Researcher: The target is a glutaredoxin-like protein: MSNHVTLYTTTWCPFCQRLTKALDRTNTPYTNIDVEQDLDAAAWVESVNDGNRVVPTVKYSDGTHATNPPASEVRRKLEELSS

The starting binder is: EEEEEEEEEDDDDLDDNAITASEMLKFAEKVVEILEKRLKKKKSKKAKKKIKKKLKKVRKLKKKVEEMHAAGDGPGNNKKYLKIHVKMFNILKD

Predicted complex (target, then binder):
């Protein structure tokens, strides 16, 4: 199964937990990166959020990203990428 | 002129990701915990005072969430919660 969706999260952030819960409920595949354990990931998140470490931030396999997107947006983007 | 129908569709998407007061309060409590751990590690009065100012800001934001919840949760609270979320991350960054 291809990995088109990467979530940049923290384990304690309720918005991250809500997004992953919604994606899990629909069996949506994704890779999760904990930005507290990966400084390069944290730097990237900050670079795309005006210097703010805003989580969840999603990176897609086509190089685009979304900051705190709804789960429905992630699912639609995944279907586009998987075709 | 076209209008109104756009909002109804957006409401369905927002409900899928609506941020609750409970989630915001859990987030605020974690931010306080992180700052309190930093406060215990600092030895100088100046460093402790800086962290205490951050704690005051976070507790004020937490109280605002509690007041919004007590006044009744509605779709408009989601955008306000997201703004508070960003402010708290910025406080932790410094």
């Amino acid at each position: 199964m291809s990995n088109h969706v990467t979530l940049y999260t923290t384990t304690w952030c309720p918005f991250c937990q809500r997004l992953t819960k919604a994606l899990d409920r629909t069996n949506t595949p994704y890779t999760n990166i904990d930005v507290e354990q990966d400084l390069d990931a944290a730097a990237w998140v900050e670079s795309v959020n005006d210097g703010n470490r805003v989580v969840p931030t999603v990176k897609y396999s086509d190089g685009t990203h979304a900051t705190n997107p709804p789960a429905s947006e992630v699912r639609r983007k995944l279907e586009e990428l998987s075709s | 002129e076209e209008e109104e129908e756009e909002e109804e569709e957006d409401d369905d998407d927002l409900d899928d990701n609506a941020i609750t007061a409970s989630e915001m309060l859990k987030f605020a409590e974690k931010v306080v915990e992180i700052l309190e751990k930093r406060l215990k590690k600092k030895k100088s009065k100046k460093a402790k005072k800086k962290i205490k100012k951050k704690l005051k800001k976070v507790r004020k934001l937490k109280k605002k969430v509690e007041e919004m919840h007590a006044a009744g949760d509605g779709p408009g609270n989601n955008k306000k919660y997201l703004k508070i979320h960003v402010k708290m991350f910025n406080i932790l960054k410094d």

Modeller: Every structure and outcome here is computed, not measured.

Researcher: The first round takes binder glutamate 23 to valine, phenylalanine 89 to glutamine and lysine 93 to glutamine. How would that change engagement with the target?

Modeller: The starting binder has no reliable placement, so its contacts are unknown. Predicted engagement is about unchanged. The variant cannot be placed either, and the start remains our template, the design that receives the next mutations.

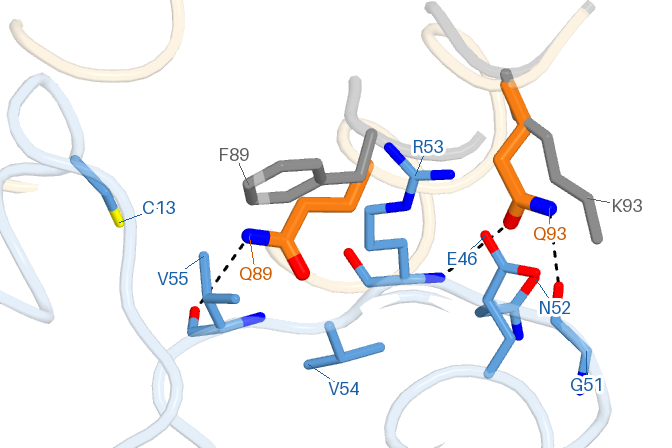
Phenylalanine 89 and lysine 93 to glutamine near target Gly51 through Val55, with old side chains gray, new ones orange and target residues blue. Each close-up shows one of several predicted models, with close polar atoms joined by dashes; the text goes by what most predictions agree on, which may be fewer bonds.

Researcher: Is changing alanine 18 to leucine, isoleucine 19 to phenylalanine and leucine 82 to isoleucine harmful or helpful?

Modeller: Neither, the predictions suggest. Reshaping these hydrophobic side chains, in a binder loop and helix 3, leaves the docking uncertain.

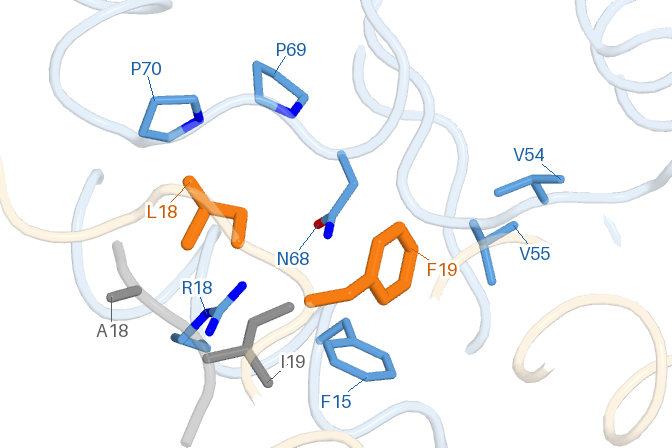
Isoleucine 19 to phenylalanine and alanine 18 to leucine near target Phe15 and Arg18, with the old binder overlaid on the new pose.

Researcher: So if I change alanine 18 to proline and glycine 74 to serine, does binding go down?

Modeller: No, predicted binding holds steady. Both mutations would tend to restrict loop motion, but no dependable arrangement emerges.

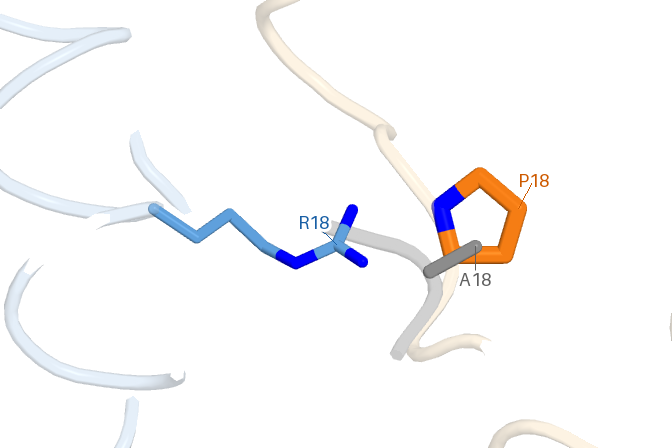
Alanine 18 to proline near target Arg18.

Researcher: How would alanine 18 to arginine, glutamate 23 to lysine and phenylalanine 89 to glutamate change engagement?

Modeller: They weaken predicted engagement. Neither design docks convincingly, so contacts cannot explain why.

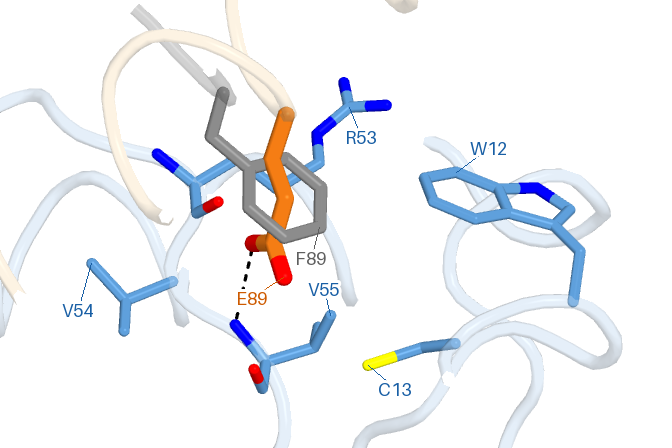
Phenylalanine 89 to glutamate near target Trp12, Arg53 and Val54.

Researcher: Are asparagine 78 to tyrosine and asparagine 90 to isoleucine, both in helix 3, harmful or helpful?

Modeller: Helpful, by prediction, and both enter the template. The binder now has a credible position, with Ile90 against target Asn52 and Tyr78 grazing target Phe15. A more hydrophobic helix face may help it settle, though neither mutation can take sole credit.

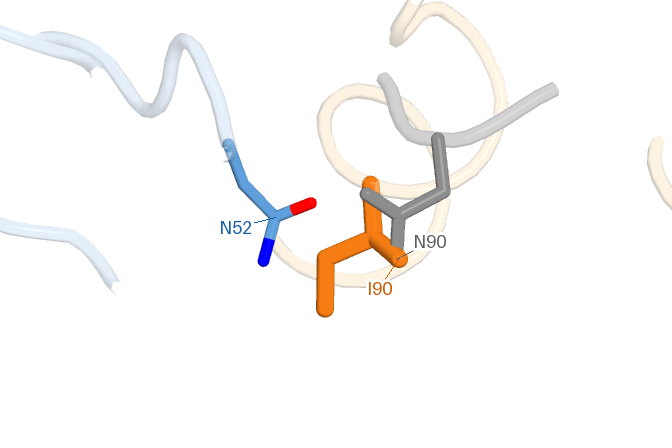
Asparagine 90 to isoleucine beside target Asn52.

Researcher: If I change glutamate 23 to lysine, leucine 82 to methionine and histidine 85 to arginine, does binding go down?

Modeller: Glu23 forms a salt bridge with target Arg18, and Leu82 rests on target Phe15. His85 touches target Cys13 and Phe15 and hydrogen-bonds to the target's Val55 backbone. With the mutations, predicted binding drops sharply, and the placement becomes unreliable. Lysine may repel the target arginine, and Arg85 may not fit where the compact ring sits.

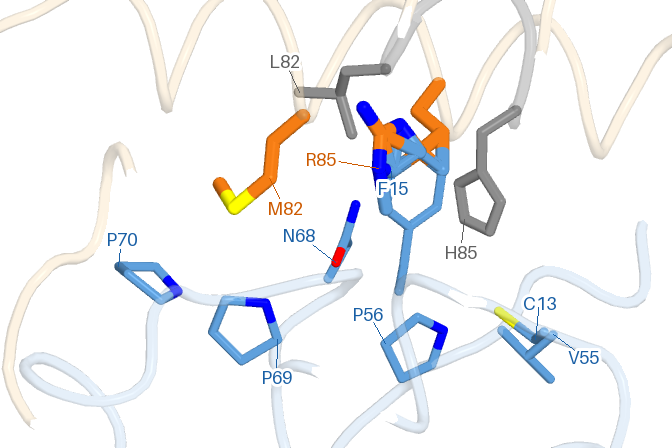
Histidine 85 to arginine and leucine 82 to methionine near target Cys13, Phe15 and Val55.

Researcher: How would asparagine 17 to aspartate and tyrosine 78 to aspartate change engagement?

Modeller: Both old residues only brush target Phe15, and Asn17 also grazes target Pro70. The mutations strengthen predicted engagement and join the template. Asp78 forms a salt bridge with target Arg18. Asp17 lies against that arginine, hydrogen-bonds to it through its own backbone, and pairs with target Lys21 and Arg25. Matching this positive target helix with acids probably outweighs the contacts lost, Asp16 with target Ala22 and Phe89 with target Cys13.

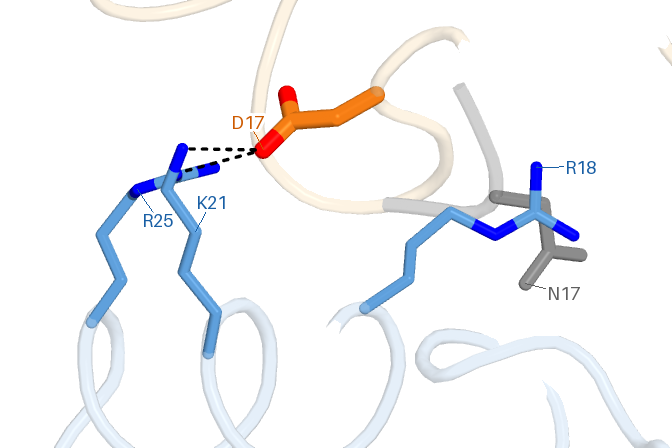
Asparagine 17 to aspartate near target Arg18, Lys21 and Arg25, with the old binder overlaid on the new pose.

Researcher: Are leucine 82 to tryptophan and histidine 85 to phenylalanine harmful or helpful?

Modeller: Both old residues touch target Phe15, and His85 bonds to the target's Val55 backbone. The pair is predicted to be very harmful. Trp82 reaches target Phe15, Val54 and Asn68, while Phe85 meets target Cys13, Pro14, Phe15 and Val55. However, phenylalanine cannot make histidine's hydrogen bond, and Asp17 loses its backbone bond to target Arg18. The extra bulk may crowd the site.

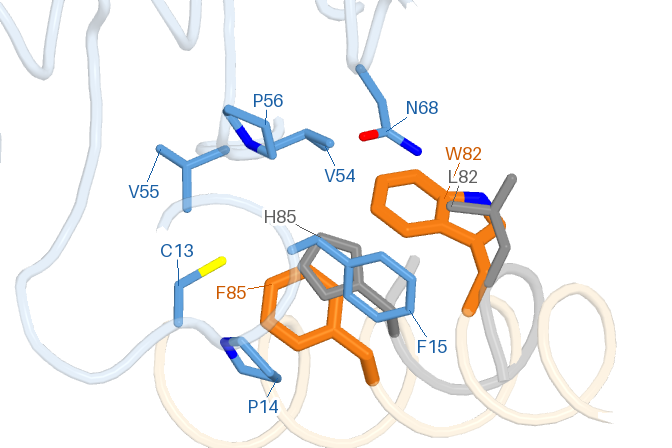
Histidine 85 to phenylalanine and leucine 82 to tryptophan near target Phe15, Val55 and Asn68.

Researcher: If I change isoleucine 19 to tyrosine and methionine 24 to tyrosine, does binding go down?

Modeller: Ile19, in a loop, nestles against target Pro14, Phe15 and Arg18, and Met24 in helix 1 skims the first two. Predicted binding falls steeply. Both tyrosines meet target Phe15, and Tyr19 hydrogen-bonds to target Asn68, but the binder shifts. Despite gains elsewhere, Leu82 leaves target Phe15 and Lys93 leaves target Gly51, suggesting that the rings displace helix 3.

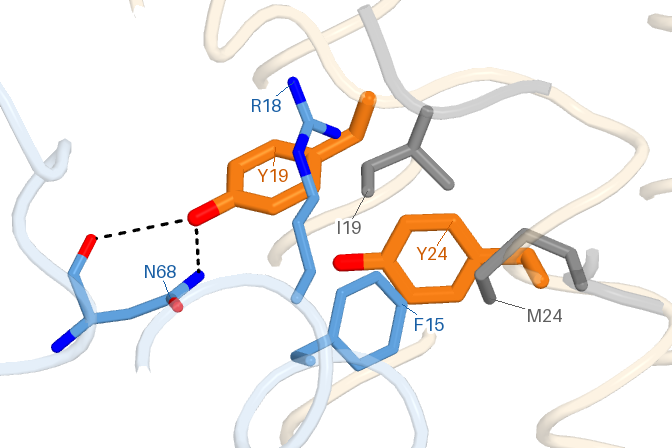
Isoleucine 19 and methionine 24 to tyrosine near target Phe15, Arg18 and Asn68, with the old binder overlaid on the new pose.

Researcher: How would valine 86 to leucine, phenylalanine 89 to glutamine and aspartate 94 to asparagine change engagement?

Modeller: Val86 scarcely reaches target Asn68, Phe89 lies across target Trp12, Arg53, Val54 and Val55, and Asp94 has no lasting partner. Predicted engagement strengthens, and the template takes all three. Leu86 and Gln89 both contact target Val54. Gln89 takes over the hydrogen bond to the target's Val55 backbone from His85, which gains contact with target Pro14. Packing combined with a backbone bond plausibly suits this target loop. Asn94 stays free.

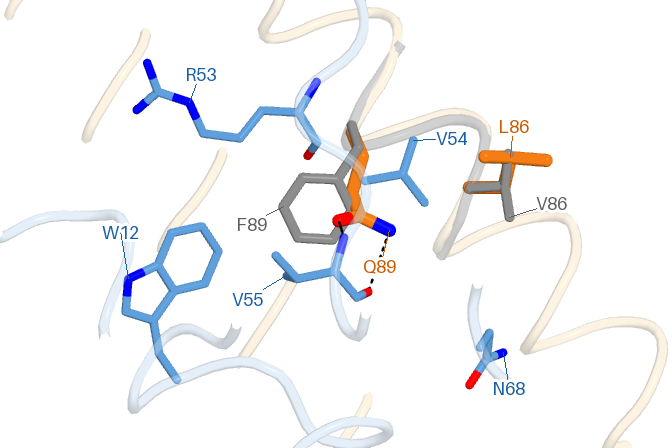
Phenylalanine 89 to glutamine and valine 86 to leucine near target Val54 and Val55.

Researcher: Are aspartate 15 to tryptophan and histidine 85 to phenylalanine harmful or helpful?

Modeller: Asp15 pairs with target Arg25, and His85 sits on target Pro14 and Phe15. The mutations are very harmful in the prediction. The binder shifts, Trp15 finds no stable partner, and Phe85 again spreads onto target Cys13 and Val55. The lost salt bridge and larger ring are both suspects, since Phe85 is not tested alone in either round.

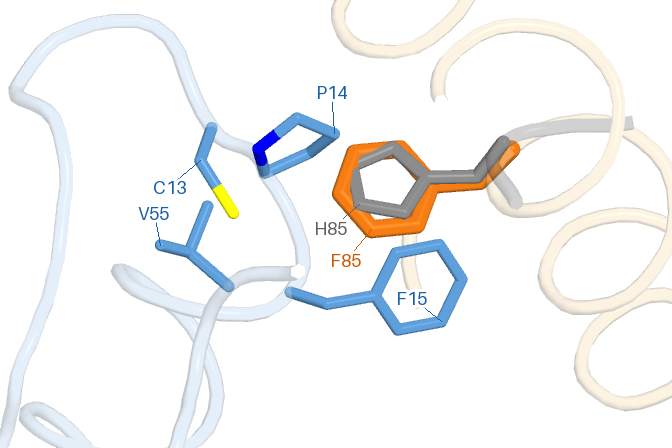
Histidine 85 to phenylalanine near target Cys13, Pro14, Phe15 and Val55.

Researcher: If I change isoleucine 19 to leucine and leucine 82 to glutamate, does binding go down?

Modeller: Ile19 touches target Pro14, Phe15 and Arg18, and Leu82 shares that phenylalanine. Predicted binding drops. Leu19 keeps the same partners, and Glu82 even adds a salt bridge to target Arg18, so the contacts offer no clear explanation. Placing a charge against the aromatic ring may cost more than the bridge returns.

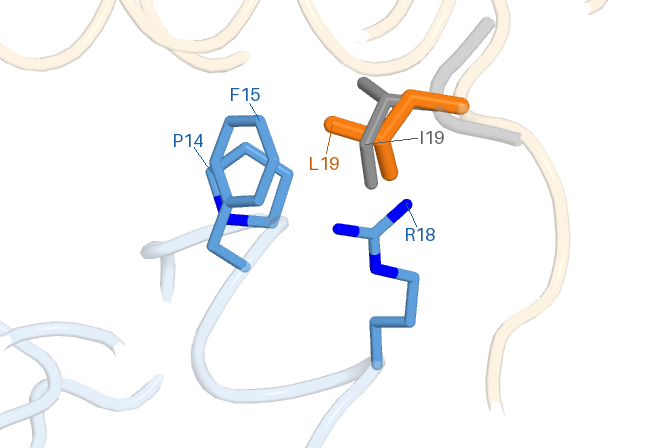
Isoleucine 19 to leucine beside target Pro14, Phe15 and Arg18.

Researcher: How would aspartate 17 to lysine and leucine 92 to histidine change engagement?

Modeller: Asp17's backbone bonds to target Arg18, while Leu92 only skims target Trp12. Predicted engagement weakens greatly, leaving no trustworthy docking. A likely cause is repulsion between Lys17 and the positive target helix, though His92 may contribute.

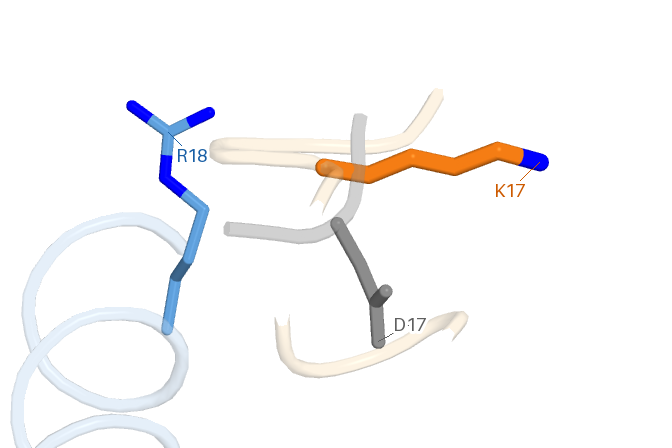
Aspartate 17 to lysine near target Arg18, with the variant overlaid on the template's pose.

Researcher: Are lysine 30 to arginine and leucine 86 to lysine harmful or helpful?

Modeller: Lys30 in helix 1 leans on target Trp12, and Leu86 on target Val54. The pair is harmful, the predictions suggest. Arg30 keeps its contact while Lys86 loses hold, which points to the missing leucine packing.

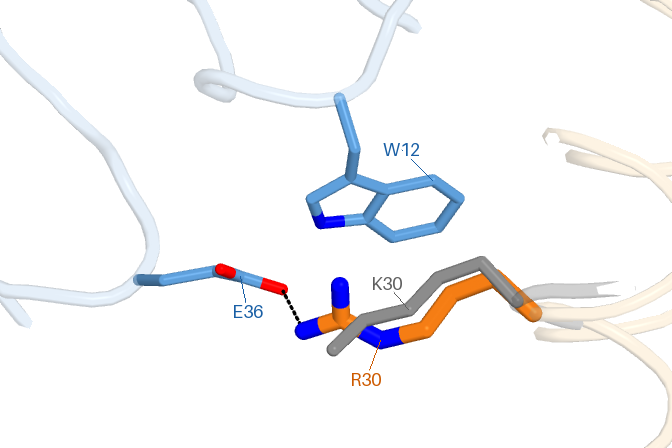
Lysine 30 to arginine near target Trp12 and Glu36.

Researcher: If I change aspartate 12 to glutamate and aspartate 78 to leucine, does binding go down?

Modeller: Asp12 brushes target Ser72, and Asp78 pairs with target Arg18. Predicted binding holds steady, and the template stays. Glu12 has no regular partner, Leu78 lies against target Phe15 and Arg18, and Asp15 gains a backbone bond to that arginine. These gains may offset the lost salt bridge.

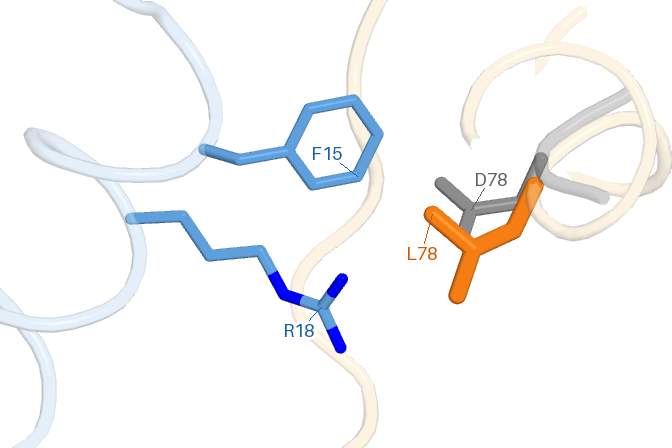
Aspartate 78 to leucine beside target Phe15 and Arg18.

Researcher: How would glutamate 6 to glutamine, lysine 30 to arginine and leucine 82 to alanine change engagement?

Modeller: Glu6 makes no persistent contact, Lys30 touches target Trp12, and Leu82 touches target Phe15. Predicted engagement strengthens, and all three enter the template. Their partners are unchanged, but Val31 now also reaches target Trp12. Alanine may let the binder sit closer, although this round cannot separate the mutations.

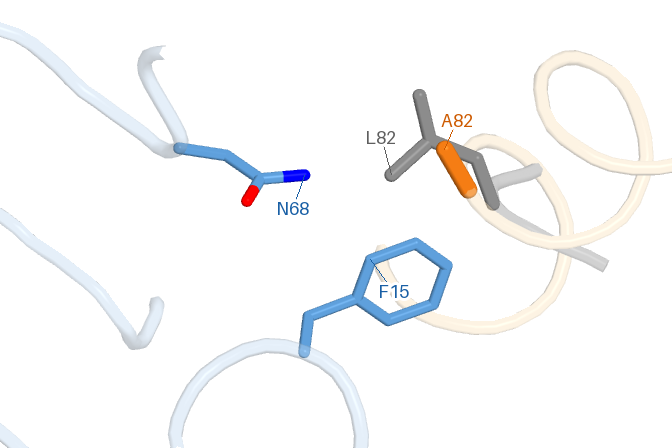
Leucine 82 to alanine near target Phe15 and Asn68.

Researcher: Are aspartate 10 to glutamate, aspartate 11 to alanine and arginine 30 to glutamine harmful or helpful?

Modeller: Asp10 has no fixed partner, Asp11 forms a salt bridge with target Arg75, and Arg30 rests on target Trp12. The set is harmful, by prediction. Gln30 still meets the tryptophan, but neither Glu10 nor Ala11 holds the target, so the lost bridge is a plausible cause.

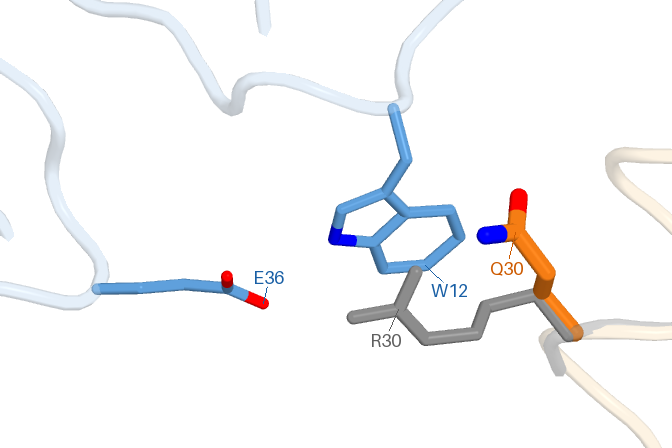
Arginine 30 to glutamine near target Trp12 and Glu36.

Researcher: If I change aspartate 15 to glutamate, isoleucine 19 to valine and leucine 86 to glutamine, does binding go down?

Modeller: Asp15 pairs with target Arg25, Ile19 covers target Pro14, Phe15 and Arg18, and Leu86 meets target Val54. Predicted binding stays about level, so the template is kept. Val19 and Gln86 preserve the packing. Glu15 loses the salt bridge, perhaps tolerably because Asp17 can reach the same arginine.

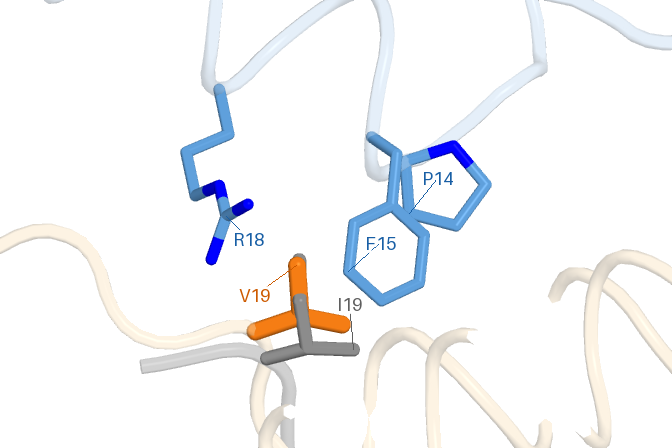
Isoleucine 19 to valine beside target Pro14, Phe15 and Arg18.

Researcher: How would phenylalanine 27 to methionine, alanine 82 to arginine and lysine 93 to arginine change engagement?

Modeller: Phe27 in helix 1 spans target Trp12, Cys13 and Pro14, Ala82 touches target Phe15, and Lys93 meets target Gly51. Predicted engagement weakens greatly. Both arginines keep those partners, but Arg82 sits close to the like charge of target Arg18. Met27 loses target Cys13, and Val31 loses target Trp12. Repulsion and looser packing may both contribute.

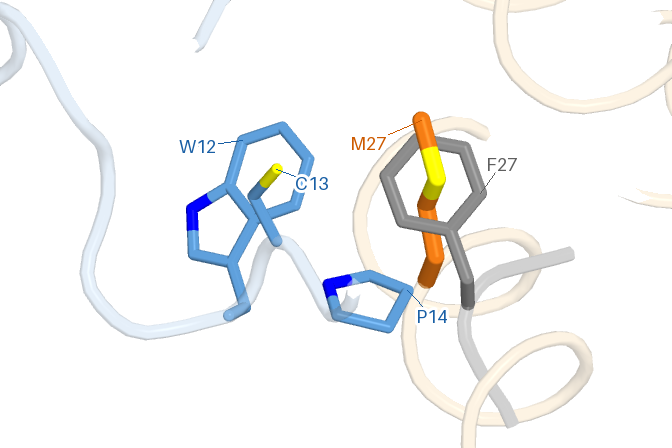
Phenylalanine 27 to methionine beside target Trp12, Cys13 and Pro14.

Researcher: Which design comes out best overall?

Modeller: The template from round sixteen, with a confidently modelled interface and far better predicted binding than the start. It carries Gln6, Asp17, Arg30, Asp78, Ala82, Leu86, Gln89, Ile90 and Asn94.

Its sequence is: EEEEEQEEEDDDDLDDDAITASEMLKFAERVVEILEKRLKKKKSKKAKKKIKKKLKKVRKLKKKVEEMHAAGDGPGNDKKYAKIHLKMQIILKN

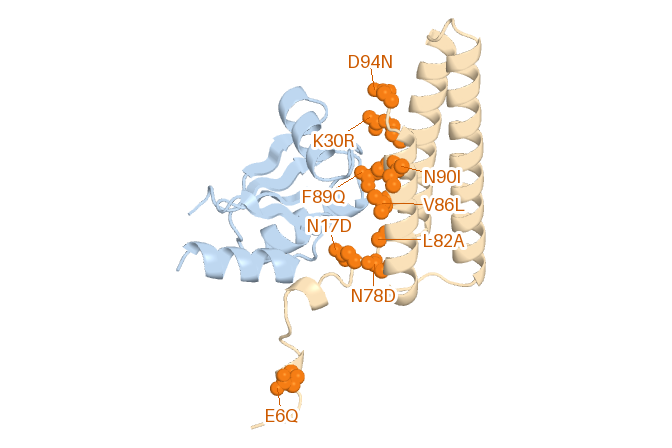
The whole final complex, with the target pale blue, the binder pale orange and side chains that differ from the start as orange spheres.

Researcher: What does this target want from a binder?

Modeller: The predictions favor acids facing its positive helices: Asp11 at target Arg75, Asp15 and Asp17 at target Arg25, and Asp78 at target Arg18, where leucine also seems tolerated. Asp12 adds a hydrogen bond to target Ser72.

They also favor snug packing from target Trp12 to Phe15. Binder Phe27, Arg30, Val31 and Ile34 gather around the tryptophan, while a branched aliphatic residue at 19, a small one at 82 and histidine at 85 meet the phenylalanine. Along the target loop from Gly51 to Val55, binder Leu86, Ile90 and Lys93 supply packing, and Gln89 bonds to the backbone.

Because the mutations come in groups, individual preferences remain inferences. Still, the predictions argue against positive charge at binder positions 17, 23, 82 and 86, removing the acid at 11, replacing His85, and large rings at 15, 19, 24 or 82, even when those rings add contacts.